Student: The target is a PaaI family thioesterase from a Euryarchaeota archaeon: MASPPGPLALENDPRNPCIGCGPDHPTGLRLAFRREGDIVTTTFVASGRFQGWPERLHSGILYLAMLETANWTVYGLRGRVGVPVRTGALDAKRWIATGETLVLRGRLTSSAVDSAKAEIEAADEQGNVVAMLERDYEFLGRDAFLKRMGYETVPAALADALPE

The starting minibinder is: RKGSLRYLLKVDPKLRYNRATDLLNALIKKLARGEGTDDDVRRGRRAIRTALEFAPYVSDDERRELRRLIREFRRLAREYRRSKQ

Folding the sequences together gives this model.
């Protein structure tokens, strides 16, 4: 098979309200994702504004970054919004100091017509894996999606992302 | 091209495959609920052709799943035609 093209920045709606990936979110992580073949990546700087214990990244923020990476991995590699149905524990290998830069990388460990599984690794600048996360997803048709999420109509922010 | 996922959905063979199998699966479910139409049967046949065209780009497990979907769709399409006679 031909190799996929080089890295491609995945487009996001600037009005996206997400605390993880909203590009204009006033206090969020503002993660931006790239696709490189079968891998989705982002860079995350452990800013001091995200500390928990003094000079340490709050583990909940690391988890948030990795969950967002999982969502974008499924979206970027399947072309569909997945609905998470199981979220694994964060397997954190060490504390992250404020100011550290992490590379988050996601891949699909399975992909079927109605489901996908993603695995996310966070690595430091030396390439050492410092955290792992797994997440499982279902793909729903529009009506089933709206029912699962409790939406009466498709939210404007999702209009282009959902199936008919 | 602004790095758009919309562009990849048009040109990436794996995404072309997935788009076709997603549609086929949705039509199978619609037919199974007794809500199918002549257009749904035509669209399902087209989705099968597209999925088969791009099947070389996906895994053996995915191709096995496609064969199951095709069998199920054909069964439901036959039942639909009988119900119309």
């Amino acid at each position: 098979m031909a190799s996929p093209p080089g890295p491609l920045a995945l487009e996001n709606d600037p009005r996206n309200p997400c605390i993880g990936c909203g590009p204009d979110h006033p206090t969020g992580l503002r993660l931006a994702f790239r696709r490189e073949g079968d891998i989705v990546t982002t860079t995350f700087v452990a800013s001091g504004r995200f500390q928990g214990w003094p000079e340490r990244l709050h583990s909940g923020i690391l988890y948030l970054a990795m969950l967002e990476t999982a969502n974008w991995t499924v979206y970027g590699l399947r072309g569909r919004v997945g609905v998470p149905v199981r979220t694994g524990a964060l397997d954190a290998k060490r504390w992250i100091a404020t100011g550290e830069t992490l590379v988050l990388r996601g891949r699909l460990t399975s992909s079927a017509v109605d489901s996908a599984k993603a695995e996310i690794e966070a690595a430091d600048e030396q390439g050492n894996v410092v955290a792992m996360l797994e997440r499982d997803y279902e793909f729903l048709g529009r009506d089933a999606f709206l029912k699962r999420m409790g939406y009466e109509t498709v939210p404007a922010a999702l209009a282009d992302a959902l199936p008919e | 091209r602004k790095g758009s996922l919309r562009y990849l959905l048009k040109v990436d063979p794996k995404l072309r495959y997935n788009r076709a199998t997603d549609l086929l699966n949705a039509l199978i479910k619609k037919l199974a609920r007794g809500e199918g139409t002549d257009d749904d049967v035509r669209r399902g046949r087209r989705a099968i052709r597209t999925a088969l065209e791009f099947a070389p780009y996906v895994s053996d497990d995915e191709r096995r799943e496609l064969r199951r979907l095709i069998r199920e769709f054909r069964r439901l399409a036959r039942e639909y035609r009988r119900s119309k006679q």

Tutor: All structures and outcomes here come from computational prediction, not from measurement in an assay.

Student: Binder D22, in helix 2, forms salt bridges with target R78 and R80. What is your best estimate of whether D22->P strengthens, weakens or preserves binding?

Tutor: Weakens, by this estimate, and the variant cannot be placed reliably on the target. Proline removes the charge that pairs with both arginines and probably distorts the helix too. The starting design remains the incumbent, our best so far.

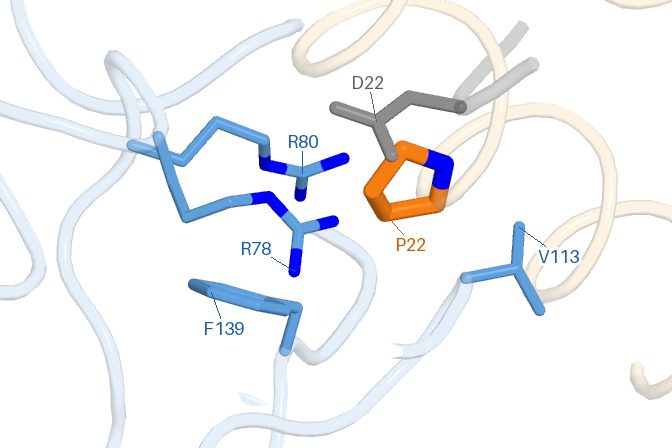
D22->P near target R78, R80 and V113, with the old side chain gray, the new one orange and target residues blue. Each close-up shows one of several predicted models, with close polar atoms joined by dashes; only those that persist from model to model count as bonds in the text.

Student: Binder R1, in a loop, and G44, in helix 3, make no lasting target contact. How's binding affected by R1->S with G44->S?

Tutor: Negatively, the prediction says. No dependable binding arrangement emerges. The contacts don't explain why, and this pair alone cannot tell us which substitution is responsible.

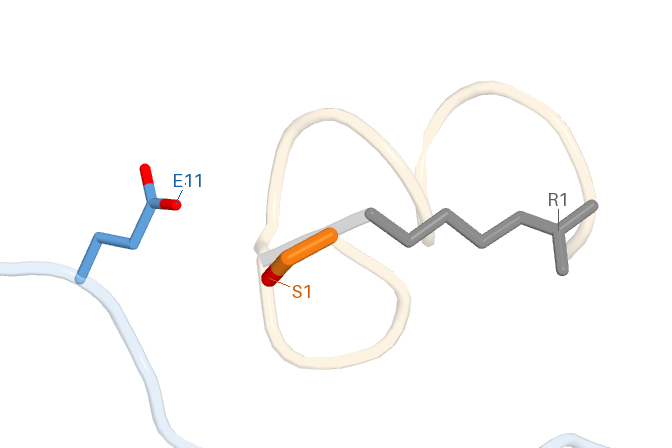
R1->S beside target E11.

Student: Binder L15 and N18, in helix 2, both rest against target R78. Does L15->H with N18->R represent an improvement?

Tutor: No, a large predicted regression, with the binder's placement uncertain. Histidine may cover the arginine's hydrocarbon stem less well than leucine, and a new arginine could repel its charged tip. Either or both could matter.

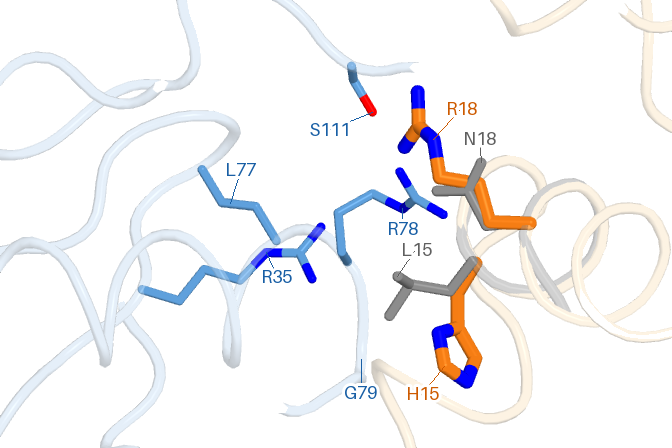
L15->H and N18->R laid onto the earlier design's pose, near target L77, R78 and G79.

Student: Binder T21, in helix 2, only grazes target V113. Would you estimate that T21->Y strengthens, weakens or preserves binding?

Tutor: Weakens it greatly, by this estimate, leaving no convincing complex. A tyrosine ring may simply need more room than this spot offers.

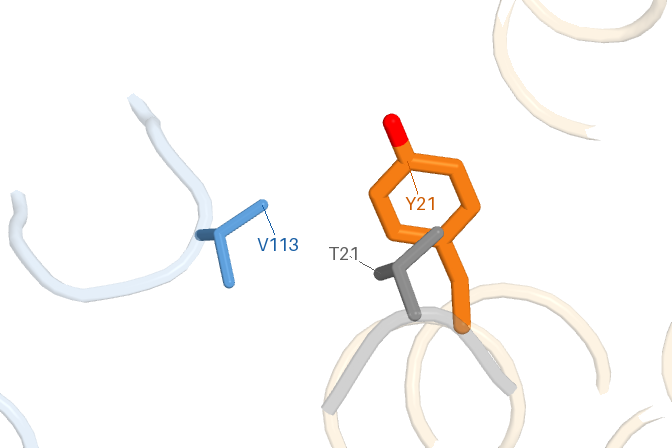
T21->Y beside target V113.

Student: How's binding affected by G44->S alone, at that helix 3 position without a stable target contact?

Tutor: Very positively, in the prediction, and this variant becomes the incumbent. S44 makes no stable contact either, but binder L5 now meets target D160 and A161, and binder R19 hydrogen bonds to the backbone of target G79. Replacing a flexible glycine may steady the helix and help seat the binder. It also suggests that R1->S was the harmful partner earlier.

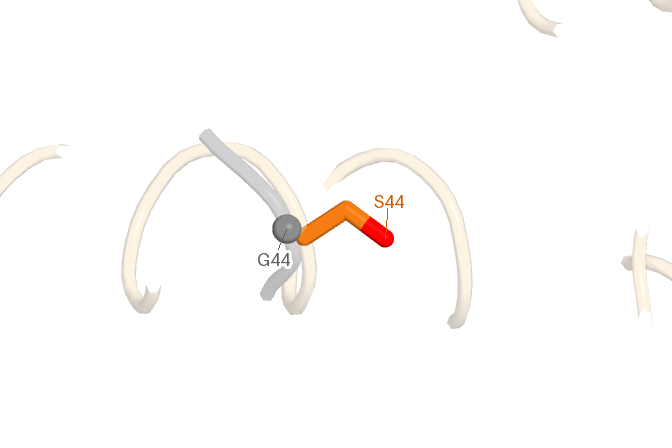
G44->S, with no target residue near enough to show.

Student: Binder L9, in helix 1, brushes target D160. Is the L9->Y variant an improvement?

Tutor: No, predicted binding falls sharply, and no trustworthy pose remains. So light a contact explains little, though the larger ring might crowd the interface or upset the binder's own packing.

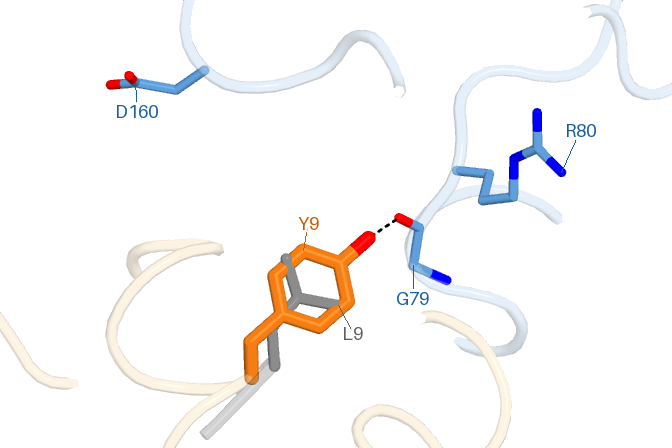
L9->Y near target G79, R80 and D160.

Student: Binder R6, also in helix 1, lies against target D160 and forms a salt bridge with it. Does R6->N strengthen, weaken or preserve binding?

Tutor: Weakens it greatly, by this estimate. The short, neutral asparagine holds no contact. Binder L5 also loses target D160 and A161, and binder R19 loses its bond to target G79. The salt bridge therefore seems to support a wider patch of the interface.

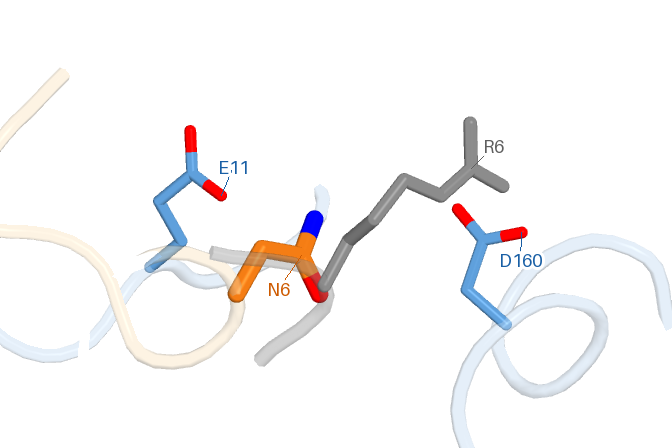
R6->N with target E11 and D160.

Student: Binder N18 leans on target R78, while binder R43, in helix 3, pairs its charge with target E164. How's binding affected by N18->T with R43->H?

Tutor: Very negatively, as modelled, with no reliable docking. Histidine is shorter and mostly neutral, so it probably forfeits the salt bridge, while branched threonine may fit helix 2 poorly. Their effects can't be separated here.

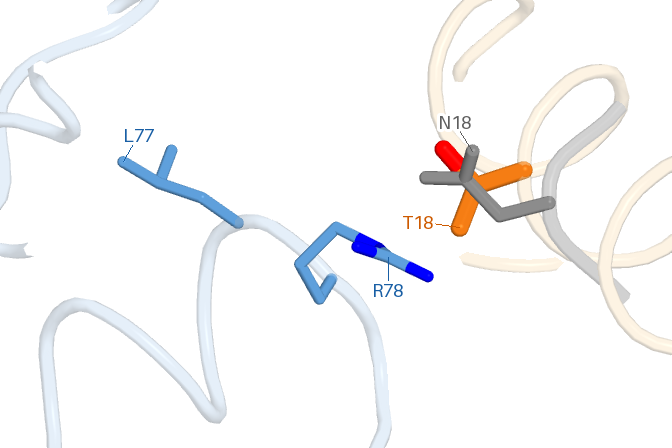
N18->T beside target L77 and R78.

Student: Binder K2, in the opening loop, skims target L8. Binder L5, in helix 1, nestles among target Y75, G79, D160 and A161. Does K2->T with L5->R improve binding?

Tutor: No, it is a large computed regression, and the complex becomes uncertain. I suspect a long, charged arginine suits the leucine's snug site badly, but K2->T may contribute.

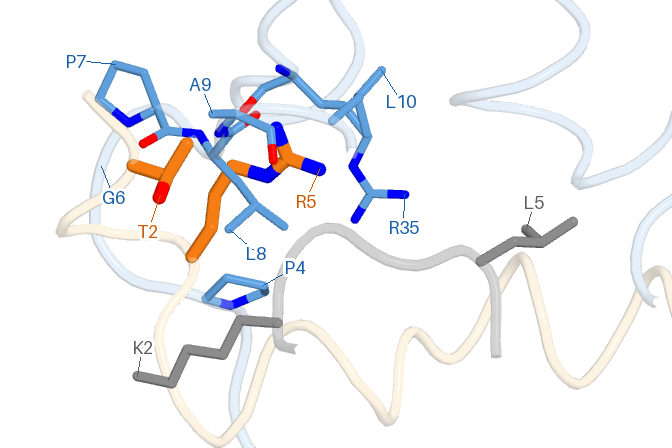
L5->R and K2->T laid onto the earlier design's pose, near target L8, A9, L10 and R35.

Student: Binder R16, in helix 2, has only a glancing contact with target M1. What's your estimate for R16->E: stronger, weaker or unchanged?

Tutor: Much weaker, by this estimate, with no well-defined placement. That faint contact doesn't account for it. Reversing the charge might disturb electrostatics within the binder or toward the target.

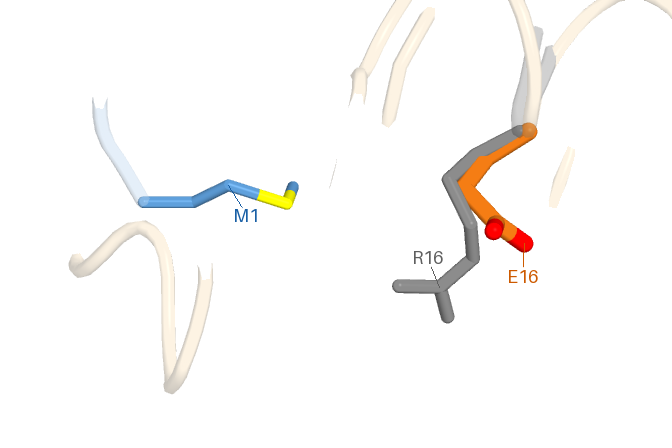
R16->E laid onto the earlier design's pose, with target M1.

Student: Binder F54, in helix 3, has no persistent target contact. How's binding affected by F54->K?

Tutor: It isn't, really, according to the prediction. K54 doesn't engage the target either, which may be why such different chemistry is tolerated. Binder Y57 picks up contact with target M1, but the incumbent stays.

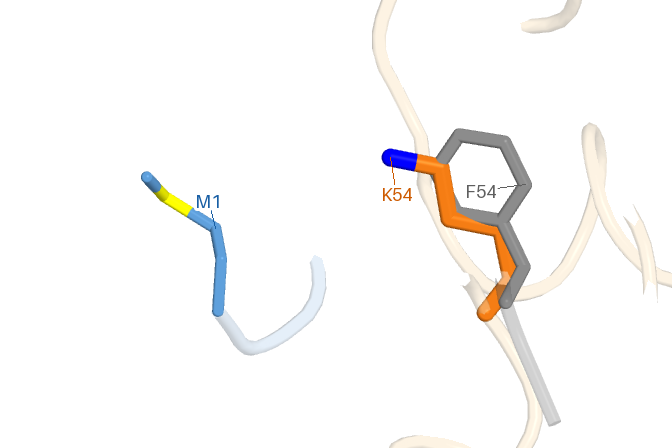
F54->K with target M1.

Student: Binder L23 and A26, in helix 2, each lightly touch target E164. Does L23->H with A26->N represent an improvement?

Tutor: No; predicted binding is neither better nor worse, so neither is kept. H23 has no regular contact, and N26 hydrogen bonds to the backbone of target E164. Meanwhile binder R43 loses its salt bridge to that residue, and binder D22 stops packing against target R80. Gains and losses may cancel.

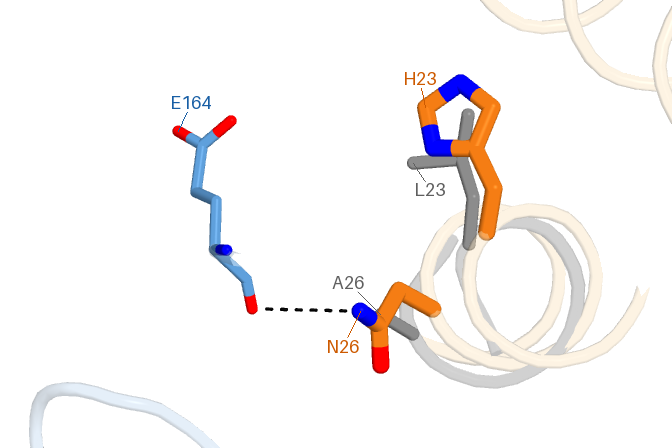
A26->N and L23->H near target E164.

Student: In helix 2, binder N18 sits against target R78, and binder L27 makes no consistent target contact. Does N18->Y with L27->V strengthen, weaken or preserve binding?

Tutor: Strengthens, by this estimate, and both join G44->S in the incumbent. Y18 still lies on target R78, while V27 stays out of contact. Binder A26 now packs against target E164, and binder E62 hydrogen bonds to target S111. An aromatic face is a good partner for arginine, making tyrosine a plausible cause, but valine could also adjust the binder's packing.

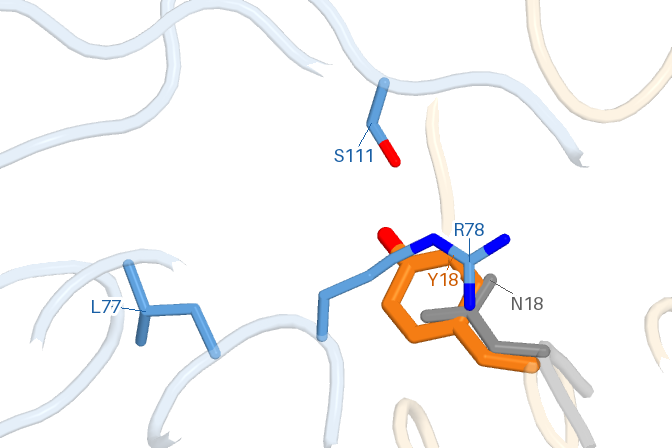
N18->Y near target L77, R78 and S111.

Student: Binder S4, in the opening loop, touches target E11. Binder N25, in helix 2, rests on target V113 and hydrogen bonds to target D114. How's binding affected by S4->G with N25->D?

Tutor: Negatively, as computed. G4 makes a backbone hydrogen bond to target E11. D25 keeps target V113 but loses the bond to D114, and binder R19 loses its bond to target G79. Two neighbouring aspartates probably repel, though a looser loop could share the blame.

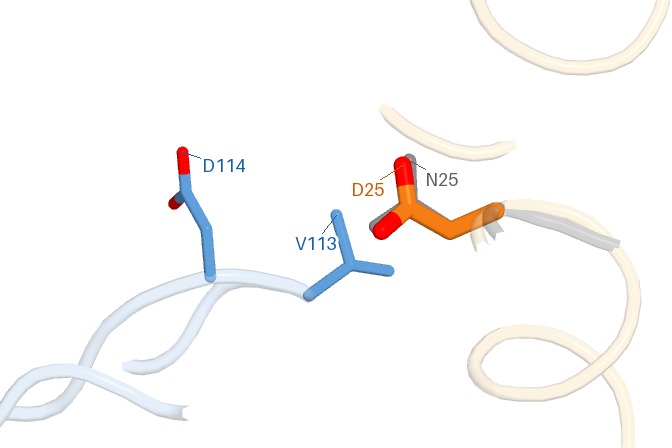
N25->D beside target V113 and D114.

Student: Staying with binder S4 and its contact with target E11, is S4->V an improvement?

Tutor: No, a large predicted regression. Valine settles against target L8 and A9 instead. Binder G3 still bonds to target E11, but no longer backbone to backbone, and binder L5 loses target D160 and A161. The hydrophobic side chain may draw the loop into a position that unseats helix 1.

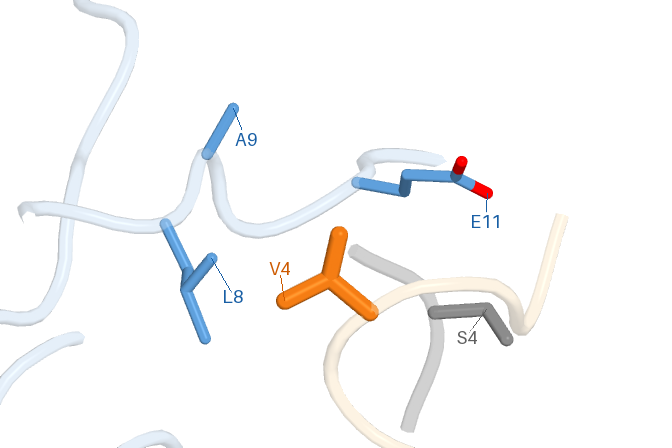
S4->V near target L8, A9 and E11.

Student: Binder Y17, in helix 2, holds no steady contact with the target. Would Y17->F strengthen, weaken or preserve binding?

Tutor: Preserves it, by this estimate, and the incumbent stands. Phenylalanine makes no lasting contact either, so the hydroxyl appears dispensable.

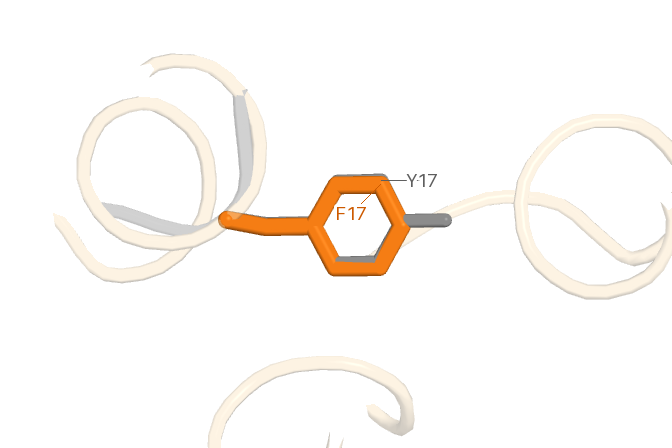
Y17->F, with no target residue near enough to show.

Student: Binder E62, in helix 4, hydrogen bonds to target S111. How's binding affected by E62->L?

Tutor: Hardly at all, in the prediction, so E62 stays. Leucine merely grazes target S111 and A112. The lost hydrogen bond seems worth little, perhaps because water can satisfy the same groups.

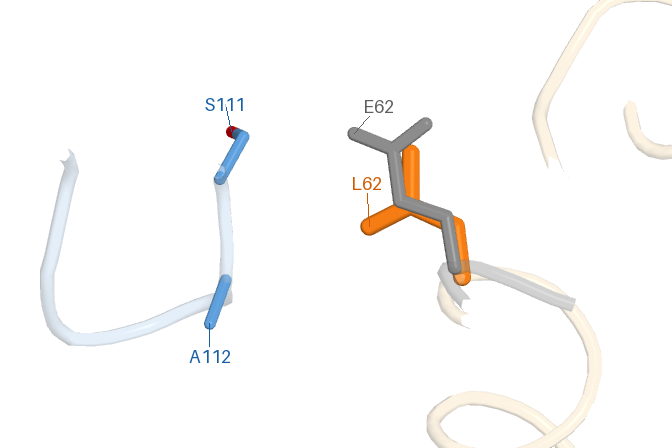
E62->L beside target S111 and A112.

Student: Binder G3, in the opening loop, bonds backbone to backbone with target E11. Does the G3->A variant improve binding?

Tutor: No; modelled binding is about the same, and it isn't adopted. Alanine keeps that bond and adds another to the backbone of target A9. Binder R1 also bonds to that backbone, and binder K2 touches target A9 and E11. The cost of ordering a flexible end may offset these additions.

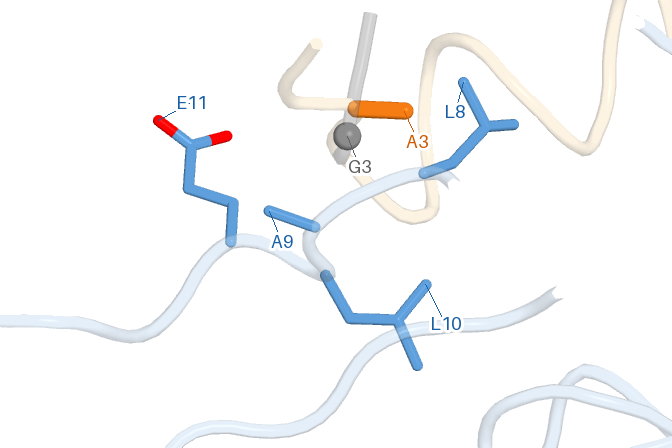
G3->A near target L8, A9, L10 and E11.

Student: Which design is best overall?

Tutor: The incumbent carrying G44->S, N18->Y and L27->V, which has a confidently modelled interface and is predicted to bind far better than the start: RKGSLRYLLKVDPKLRYYRATDLLNAVIKKLARGEGTDDDVRRSRRAIRTALEFAPYVSDDERRELRRLIREFRRLAREYRRSKQ

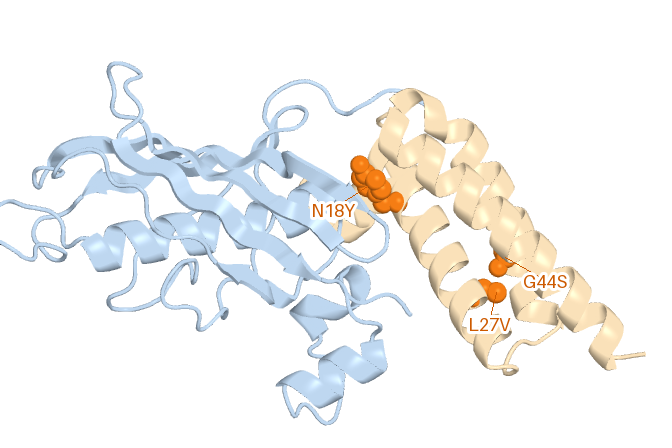
The final complex, with the target pale blue, the binder pale orange and side chains that differ from the start as orange spheres.

Student: What does this target want from a binder?

Tutor: The predictions favor surrounding target R78 with a leucine at binder position 15, probably an aromatic ring at 18, and an acid at 22 that also reaches target R80. The ring's benefit appears only alongside V27. In helix 1, they favor hydrophobic L5 against target Y75, G79, D160 and A161, with R6 paired to that aspartate. Away from the contacts, they prefer serine to glycine at binder position 44.

The favored design also keeps neutral N25 bonded to target D114, and matches binder D12, K14, K29 and R43 with the opposite charges of target R35, D38, D114 and E164, although no variant isolates these pairings.

Binder positions 3, 17, 54 and 62 tolerate the substitutions tried. The predictions argue against proline at 22, tyrosine at 9 or 21, valine at 4, asparagine at 6 and glutamate at 16. Less certainly, since the evidence comes from paired substitutions, they discourage replacing binder R1 or placing like charges beside target R78 and D114.